# Design review: a minibinder for archaeal ribonuclease P protein component 1

The target is ribonuclease P protein component 1 from Archaea.

Target sequence: MHELTGLRVRVVLATDGGMIGMEGTVMNETRETLVIEDGHERIVPKRGTTFEFTLDDGSTSVLEGDAIAYRPEDRIKRAGDHRRRSRG

Starting binder sequence: SMEKQIKKIKESAEIAGRLIVKQTRLGLIKEKIAKEKLKDLKKLIKYLKRKAKTPKTKALAKSAIRTIKKYIKEIKKAMKEYKKKKKLNQ

Predicted starting complex, target first:
Amino acid sequence: MHELTGLRVRVVLATDGGMIGMEGTVMNETRETLVIEDGHERIVPKRGTTFEFTLDDGSTSVLEGDAIAYRPEDRIKRAGDHRRRSRG
Amino acid sequence: SMEKQIKKIKESAEIAGRLIVKQTRLGLIKEKIAKEKLKDLKKLIKYLKRKAKTPKTKALAKSAIRTIKKYIKEIKKAMKEYKKKKKLNQ
């Protein structure tokens, strides 16, 4: 998953219990955060947060924010390194 | 409302809990990360106890807490099982 902007997202686990159940659309992504909008923008840290994304085909994917704690361009490189290390 | 939030927390904890148990059993997340998730789940129990002020929200919180405790136990079990499996494969 290279591009998260535009996907529907839900926070399913977080250090702050008040964030859990938050839903919206990913409006922007930095190395450490997602900007999620549901009437207004909220900045959500990636590290320590578990996200459920709704994909274009309507299926869902649950990802750890720690695994996506890089910019999209850096994530392509890190995904290759991670896969090699995880399987090697 | 707080009732809606507690119901969302229970649903979300089930989704996250199933994922973390699976990832831990398969060795797809490091022990450090699994321990951090356990810490978050324990904090969530404290949050629910703090936010449940009425009899109805207390009943909902108790149900959510039972679910969270189930996954805490399952995650700990998965961690022990993976360590045992890894040691046998050395």

All structures and binding effects described here are computed predictions rather than measurements.

Mutant 1. Changing binder lysine 37 to threonine is predicted to be damaging. From helix 2, Lys37 forms a salt bridge with target Glu64. Threonine is short and uncharged, which may explain why the mutant cannot be docked with confidence. The starting design remains the running best.

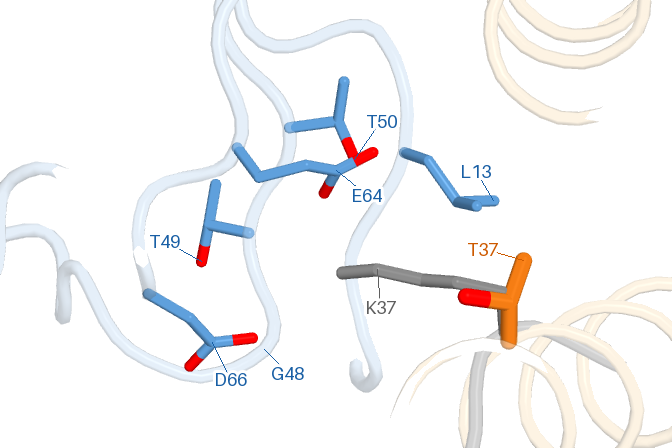
Lysine 37 to threonine is overlaid on the earlier pose near target Thr50 and Glu64, with the old side chain gray, the new one orange and target residues blue. In every panel, a dashed line is a polar contact in that particular model; the text counts only contacts that most of the models share.

Mutant 2. Mutating leucine 28 to isoleucine is predicted to be tolerated, with little change in rank. This binder loop residue only grazes target Arg87, and isoleucine makes no lasting contact, so the position appears peripheral. The mutation is not kept.

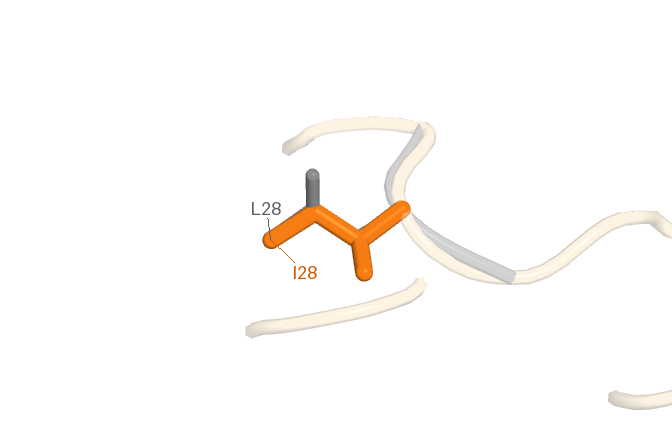
Leucine 28 to isoleucine is shown with the old binder overlaid on the new pose and no target residue near enough to draw.

Mutant 3. Alanine 16 to asparagine scores below the running best. Ala16, in helix 1, rests against target Val12 and Leu13. A larger, polar side chain probably fits poorly on this hydrophobic patch, and no reliable pose emerges.

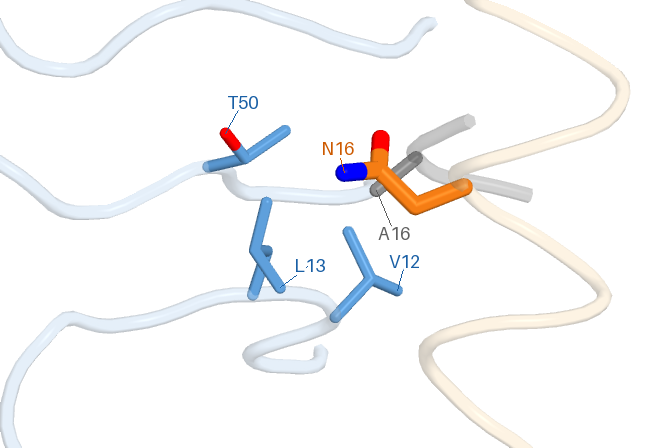
Alanine 16 to asparagine is shown beside target Val12, Leu13 and Thr50.

Mutant 4. Serine 12 to isoleucine is predicted to diminish binding. Binder Ser12 lies against target Val12, whereas the mutant's placement is uncertain. Isoleucine suits valine chemically, so the likelier problem is too little room for a branched side chain.

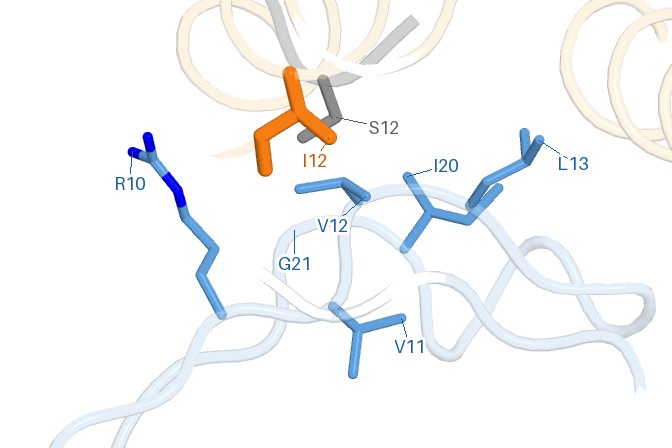
Serine 12 to isoleucine is shown among target Arg10, Val12, Ile20 and Gly21.

Mutant 5. Leucine 41 to tyrosine is predicted to be advantageous. Both side chains reach from helix 2 to target Leu13, and binder Ile15 gains contact with target Glu52. The broad ring may cover Leu13 better, though the contacts do not settle the cause. This mutant becomes the running best.

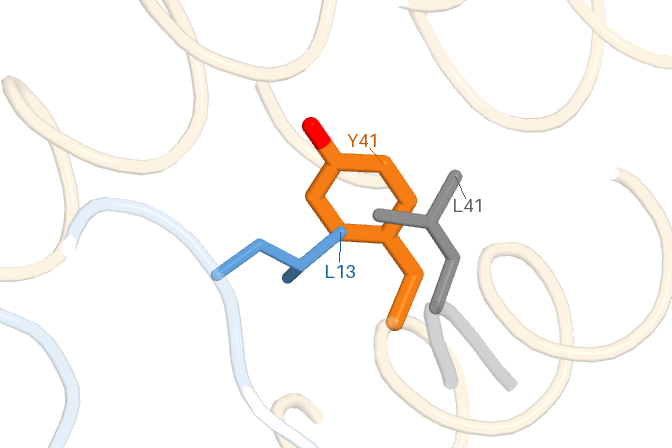
Leucine 41 to tyrosine is shown next to target Leu13.

Mutant 6. With aspartate 40 changed to glutamine, the design ranks better. Asp40 sits against target Leu13 and Ala14. Gln40 keeps those contacts, packs against and hydrogen-bonds to Thr15, and also bonds to the Gly48 backbone. Its longer reach and hydrogen-donating amide seem suited to these target loops. The mutation is carried forward.

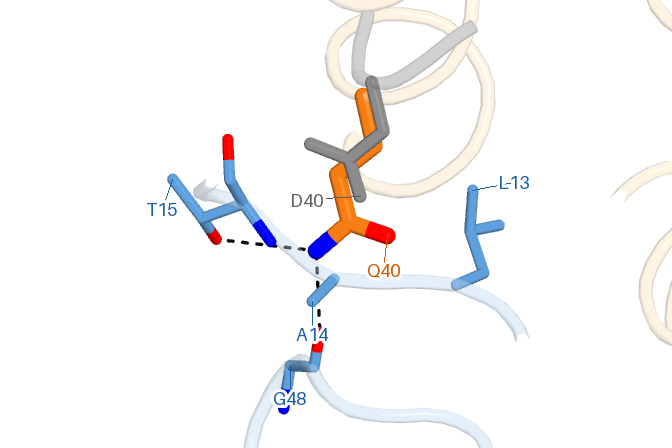
Aspartate 40 to glutamine is shown with target Leu13, Ala14, Thr15 and Gly48.

Mutant 7. Leucine 44 to tyrosine is expected to give a much weaker binder. Leu44, in helix 2, meets target Ile20 in a hydrophobic contact. With tyrosine there is no dependable pose, perhaps because the rigid ring crowds the target loop.

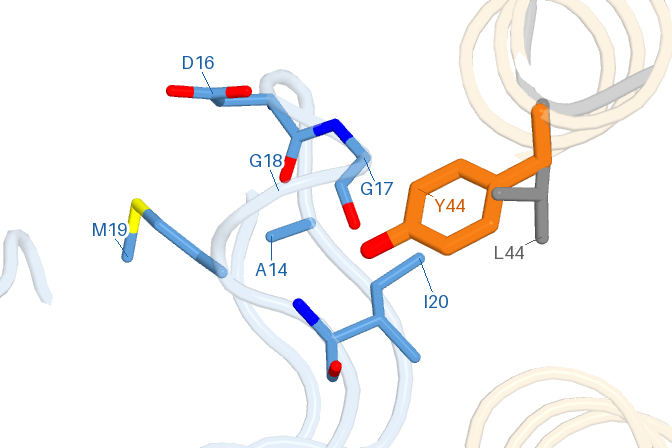
Leucine 44 to tyrosine is overlaid on the earlier pose near target Gly17, Gly18 and Ile20.

Mutant 8. Combining alanine 16 to asparagine, lysine 37 to isoleucine, glutamine 40 to leucine and lysine 43 to leucine scores far below the running best. Docking becomes uncertain. The new side chains cannot reproduce Lys37's salt bridge to target Glu64 or the hydrogen bonds of Lys37 and Gln40, while Lys43 only brushes target Thr15. Asn16 already ranked worse alone, but the blame cannot be apportioned here.

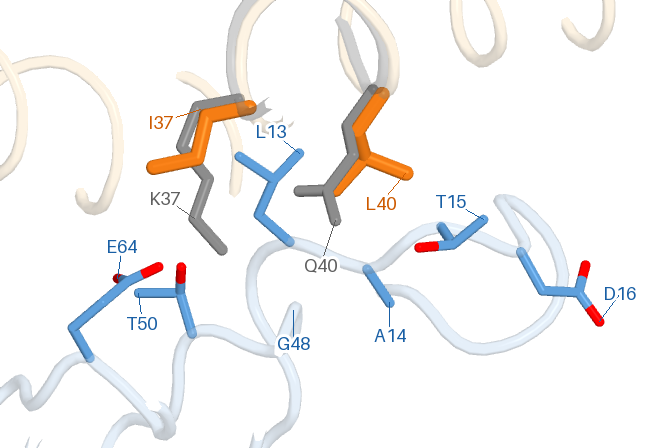
Glutamine 40 to leucine and lysine 37 to isoleucine are overlaid on the earlier pose near target Thr15, Gly48, Thr50 and Glu64.

Mutant 9. Leucine 44 to phenylalanine is predicted to be severely damaging. Leucine's contact with target Ile20 again gives way to an unreliable pose. Since phenylalanine lacks tyrosine's hydroxyl, ring size or shape is the likely shared problem.

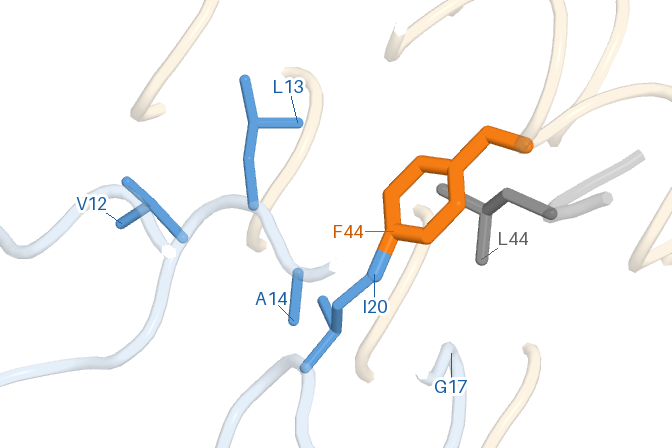
Leucine 44 to phenylalanine is shown near target Ala14, Gly17 and Ile20.

Mutant 10. Together, glutamine 5 to lysine, lysine 8 to asparagine, lysine 43 to arginine and leucine 88 to alanine are predicted to boost binding. Lys8 only grazes target Gly21, whereas Asn8 packs against it and hydrogen-bonds to its backbone and to target Arg10. Binder positions 5 and 43 stay marginal, position 88 has no persistent contact, and Leu19 gains contact with target Glu64. Asn8 is a plausible contributor, but is not tested alone. All four mutations enter the running best.

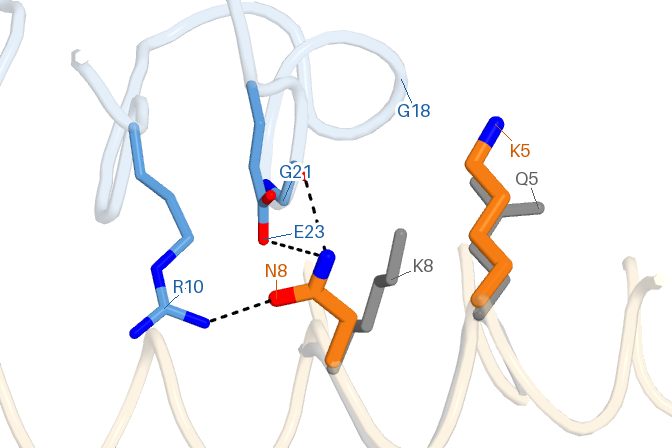
Glutamine 5 to lysine and lysine 8 to asparagine are shown with target Arg10, Gly18 and Gly21.

Mutant 11. Leucine 19 to alanine ranks far better. From helix 1, Leu19 lies across target Val62, Leu63 and Glu64, while alanine touches only Val62. Binder Gln23 now hydrogen-bonds to the Val62 backbone, and Ile33 and Lys37 pack against Glu64, although Ile15 loses Val62. Removing bulk may let both helices settle against this target strand. Ala19 is kept.

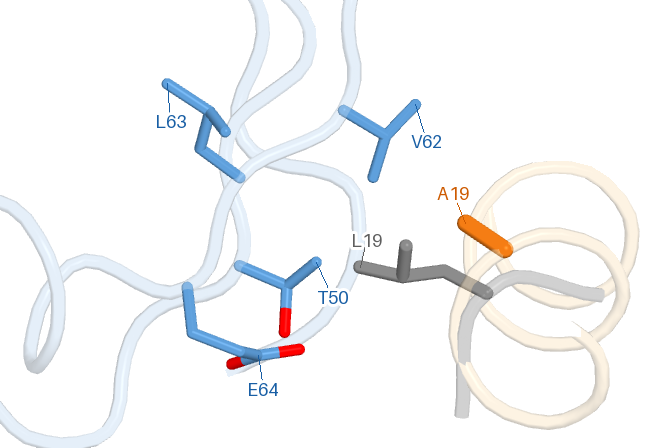
Leucine 19 to alanine is shown beside target Val62, Leu63 and Glu64.

Mutant 12. Alanine 13 to lysine is predicted to diminish binding sharply. Binder Ala13 makes only slight contact with target Val12, yet the mutant has no trustworthy pose. A long, charged side chain probably finds neither room nor a partner beside this hydrophobic patch.

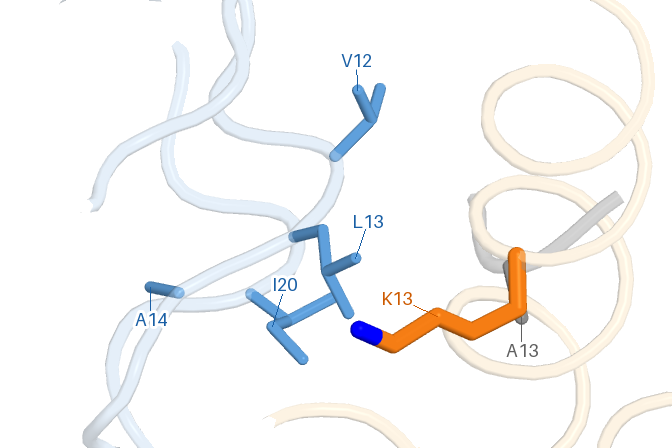
Alanine 13 to lysine is overlaid on the earlier pose near target Val12, Leu13 and Ile20.

Mutant 13. Isoleucine 9 to arginine scores about level with the running best. Arginine preserves the packing on target Ile20, presumably through its aliphatic stem, and hydrogen-bonds to the Gly17 backbone. Binder Asn8, Glu11 and Ser12 also gain contacts with target Arg10. These additions bring no clear predicted benefit, and Ile9 stays.

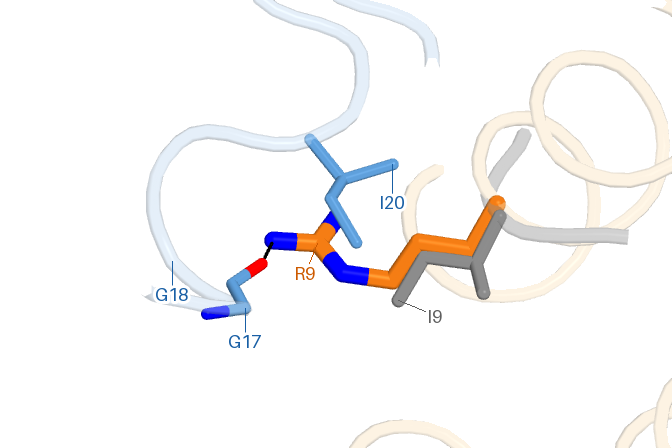
Isoleucine 9 to arginine is shown with target Gly17, Gly18 and Ile20.

Mutant 14. A design with lysine 5 to glycine, lysine 37 to glutamine, arginine 43 to aspartate and leucine 44 to phenylalanine ranks far worse. It cannot be placed confidently. Binder positions 5 and 43 had little or no target contact, but Gln37 lacks the charge to pair with target Glu64, and Phe44 replaces the leucine against Ile20. Phe44 was highly damaging alone and could suffice to explain the result.

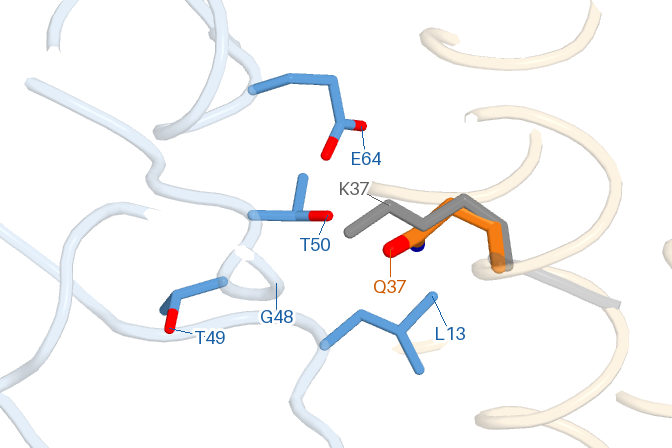
Lysine 37 to glutamine is overlaid on the earlier pose near target Leu13, Thr50 and Glu64.

Mutant 15. Isoleucine 20 to phenylalanine scores far below the running best. The binder's Ile20 lightly touches target Leu13, Thr50 and Glu64. Phenylalanine packs against Glu64, but the binder shifts, apparently to accommodate the ring. The salt bridge from binder Glu11 to target Arg10 disappears, as does the packing of Ile15 on Glu52 and Ala16 on Val12. Binder Lys32 also approaches the like-charged target Arg47. New contacts from Ser12 to the Val12 backbone and Ala16 to Thr50 do not appear to compensate.

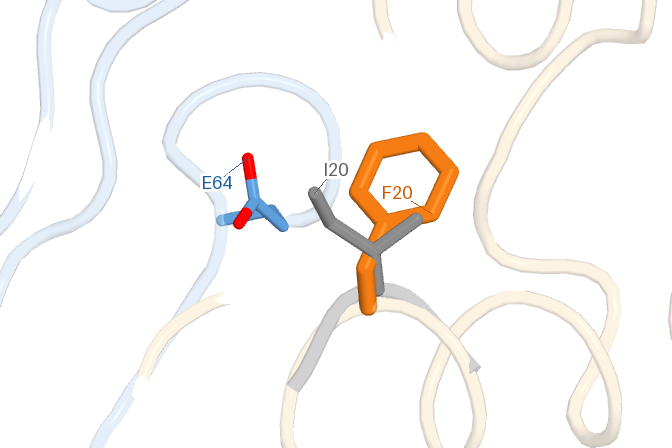
Isoleucine 20 to phenylalanine is shown beside target Glu64, with the old binder overlaid on the new pose.

Mutant 16. Isoleucine 33 to leucine is predicted to leave binding essentially unchanged. Either side chain in helix 2 lies against target Glu64 and Asp66, suggesting that branching matters little here. The running best retains Ile33.

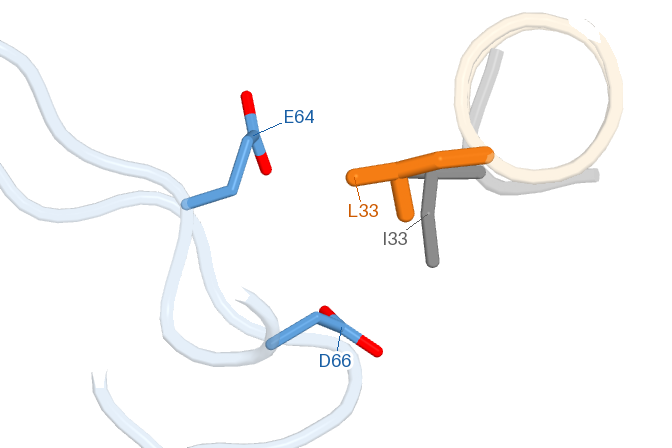
Isoleucine 33 to leucine is shown against target Glu64 and Asp66.

Mutant 17. Lysine 5 to arginine, glutamate 11 to lysine, arginine 43 to lysine and leucine 44 to glycine together yield what is expected to be a weaker binder. Arg5 gains hydrogen bonds to the target backbone at Gly17 and Ile20, as does Lys37 at Gly48. However, Lys11 puts a like charge beside target Arg10 in place of the salt bridge, Gly44 gives up the packing on Ile20, and position 43 loses its faint contact with Thr15. The losses at 11 and 44 seem the likeliest causes, though neither is isolated.

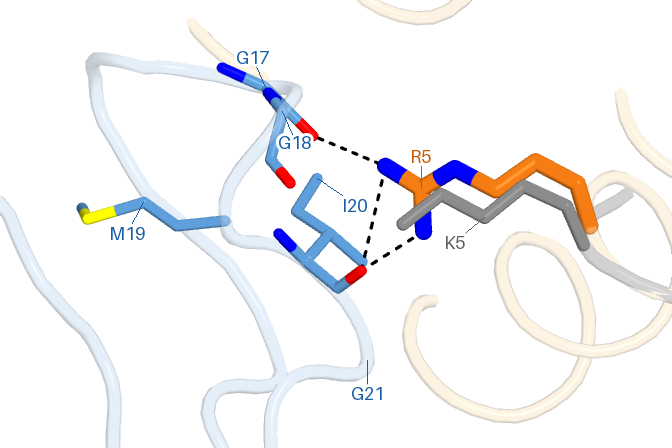
Lysine 5 to arginine is shown near target Gly17, Gly18 and Ile20.

The best design overall is mutant 11, which carries Lys5, Asn8, Ala19, Gln40, Tyr41, Arg43 and Ala88. It ranks far better than the starting design, and its interface is predicted with confidence.

Final binder sequence: SMEKKIKNIKESAEIAGRAIVKQTRLGLIKEKIAKEKLKQYKRLIKYLKRKAKTPKTKALAKSAIRTIKKYIKEIKKAMKEYKKKKKANQ

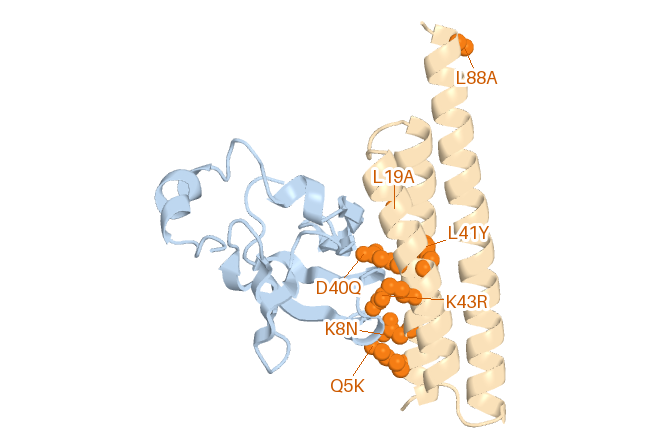
The final complex is shown with the target pale blue, the binder pale orange and side chains that differ from the start as orange spheres.

Against this target, the predictions favor a close fit by two helices over Val12, Leu13, Ile20 and Val62. Helix 1 does best with small side chains: Ser12, Ala13 and Ala16 at target Val12 and Leu13, and Ala19 at Val62. Binder Ile15 covers Val12 and Glu52, while Ile9 and Leu44 supply aliphatic packing on target Ile20. Aromatic rings fit at Tyr41 on Leu13 and at the unvaried Tyr47 on Gly17 and Gly18.

Around this core, the favored designs pair binder Lys37 with target Glu64 and Glu11 with Arg10. Gln40 hydrogen-bonds to target Thr15 and the Gly48 backbone, and Gln23 to the Val62 backbone. Arginine at binder position 9, isoleucine at 28 and leucine at 33 are tolerated. The like-charge pairing of binder Glu36 with target Asp66 remains untested.

The predictions argue against larger side chains at binder positions 12, 13, 16 and 19, aromatic rings at 20 and 44, and loss of the lysine at 37. Less certainly, they also disfavor a positive charge at 11 and glycine at 44.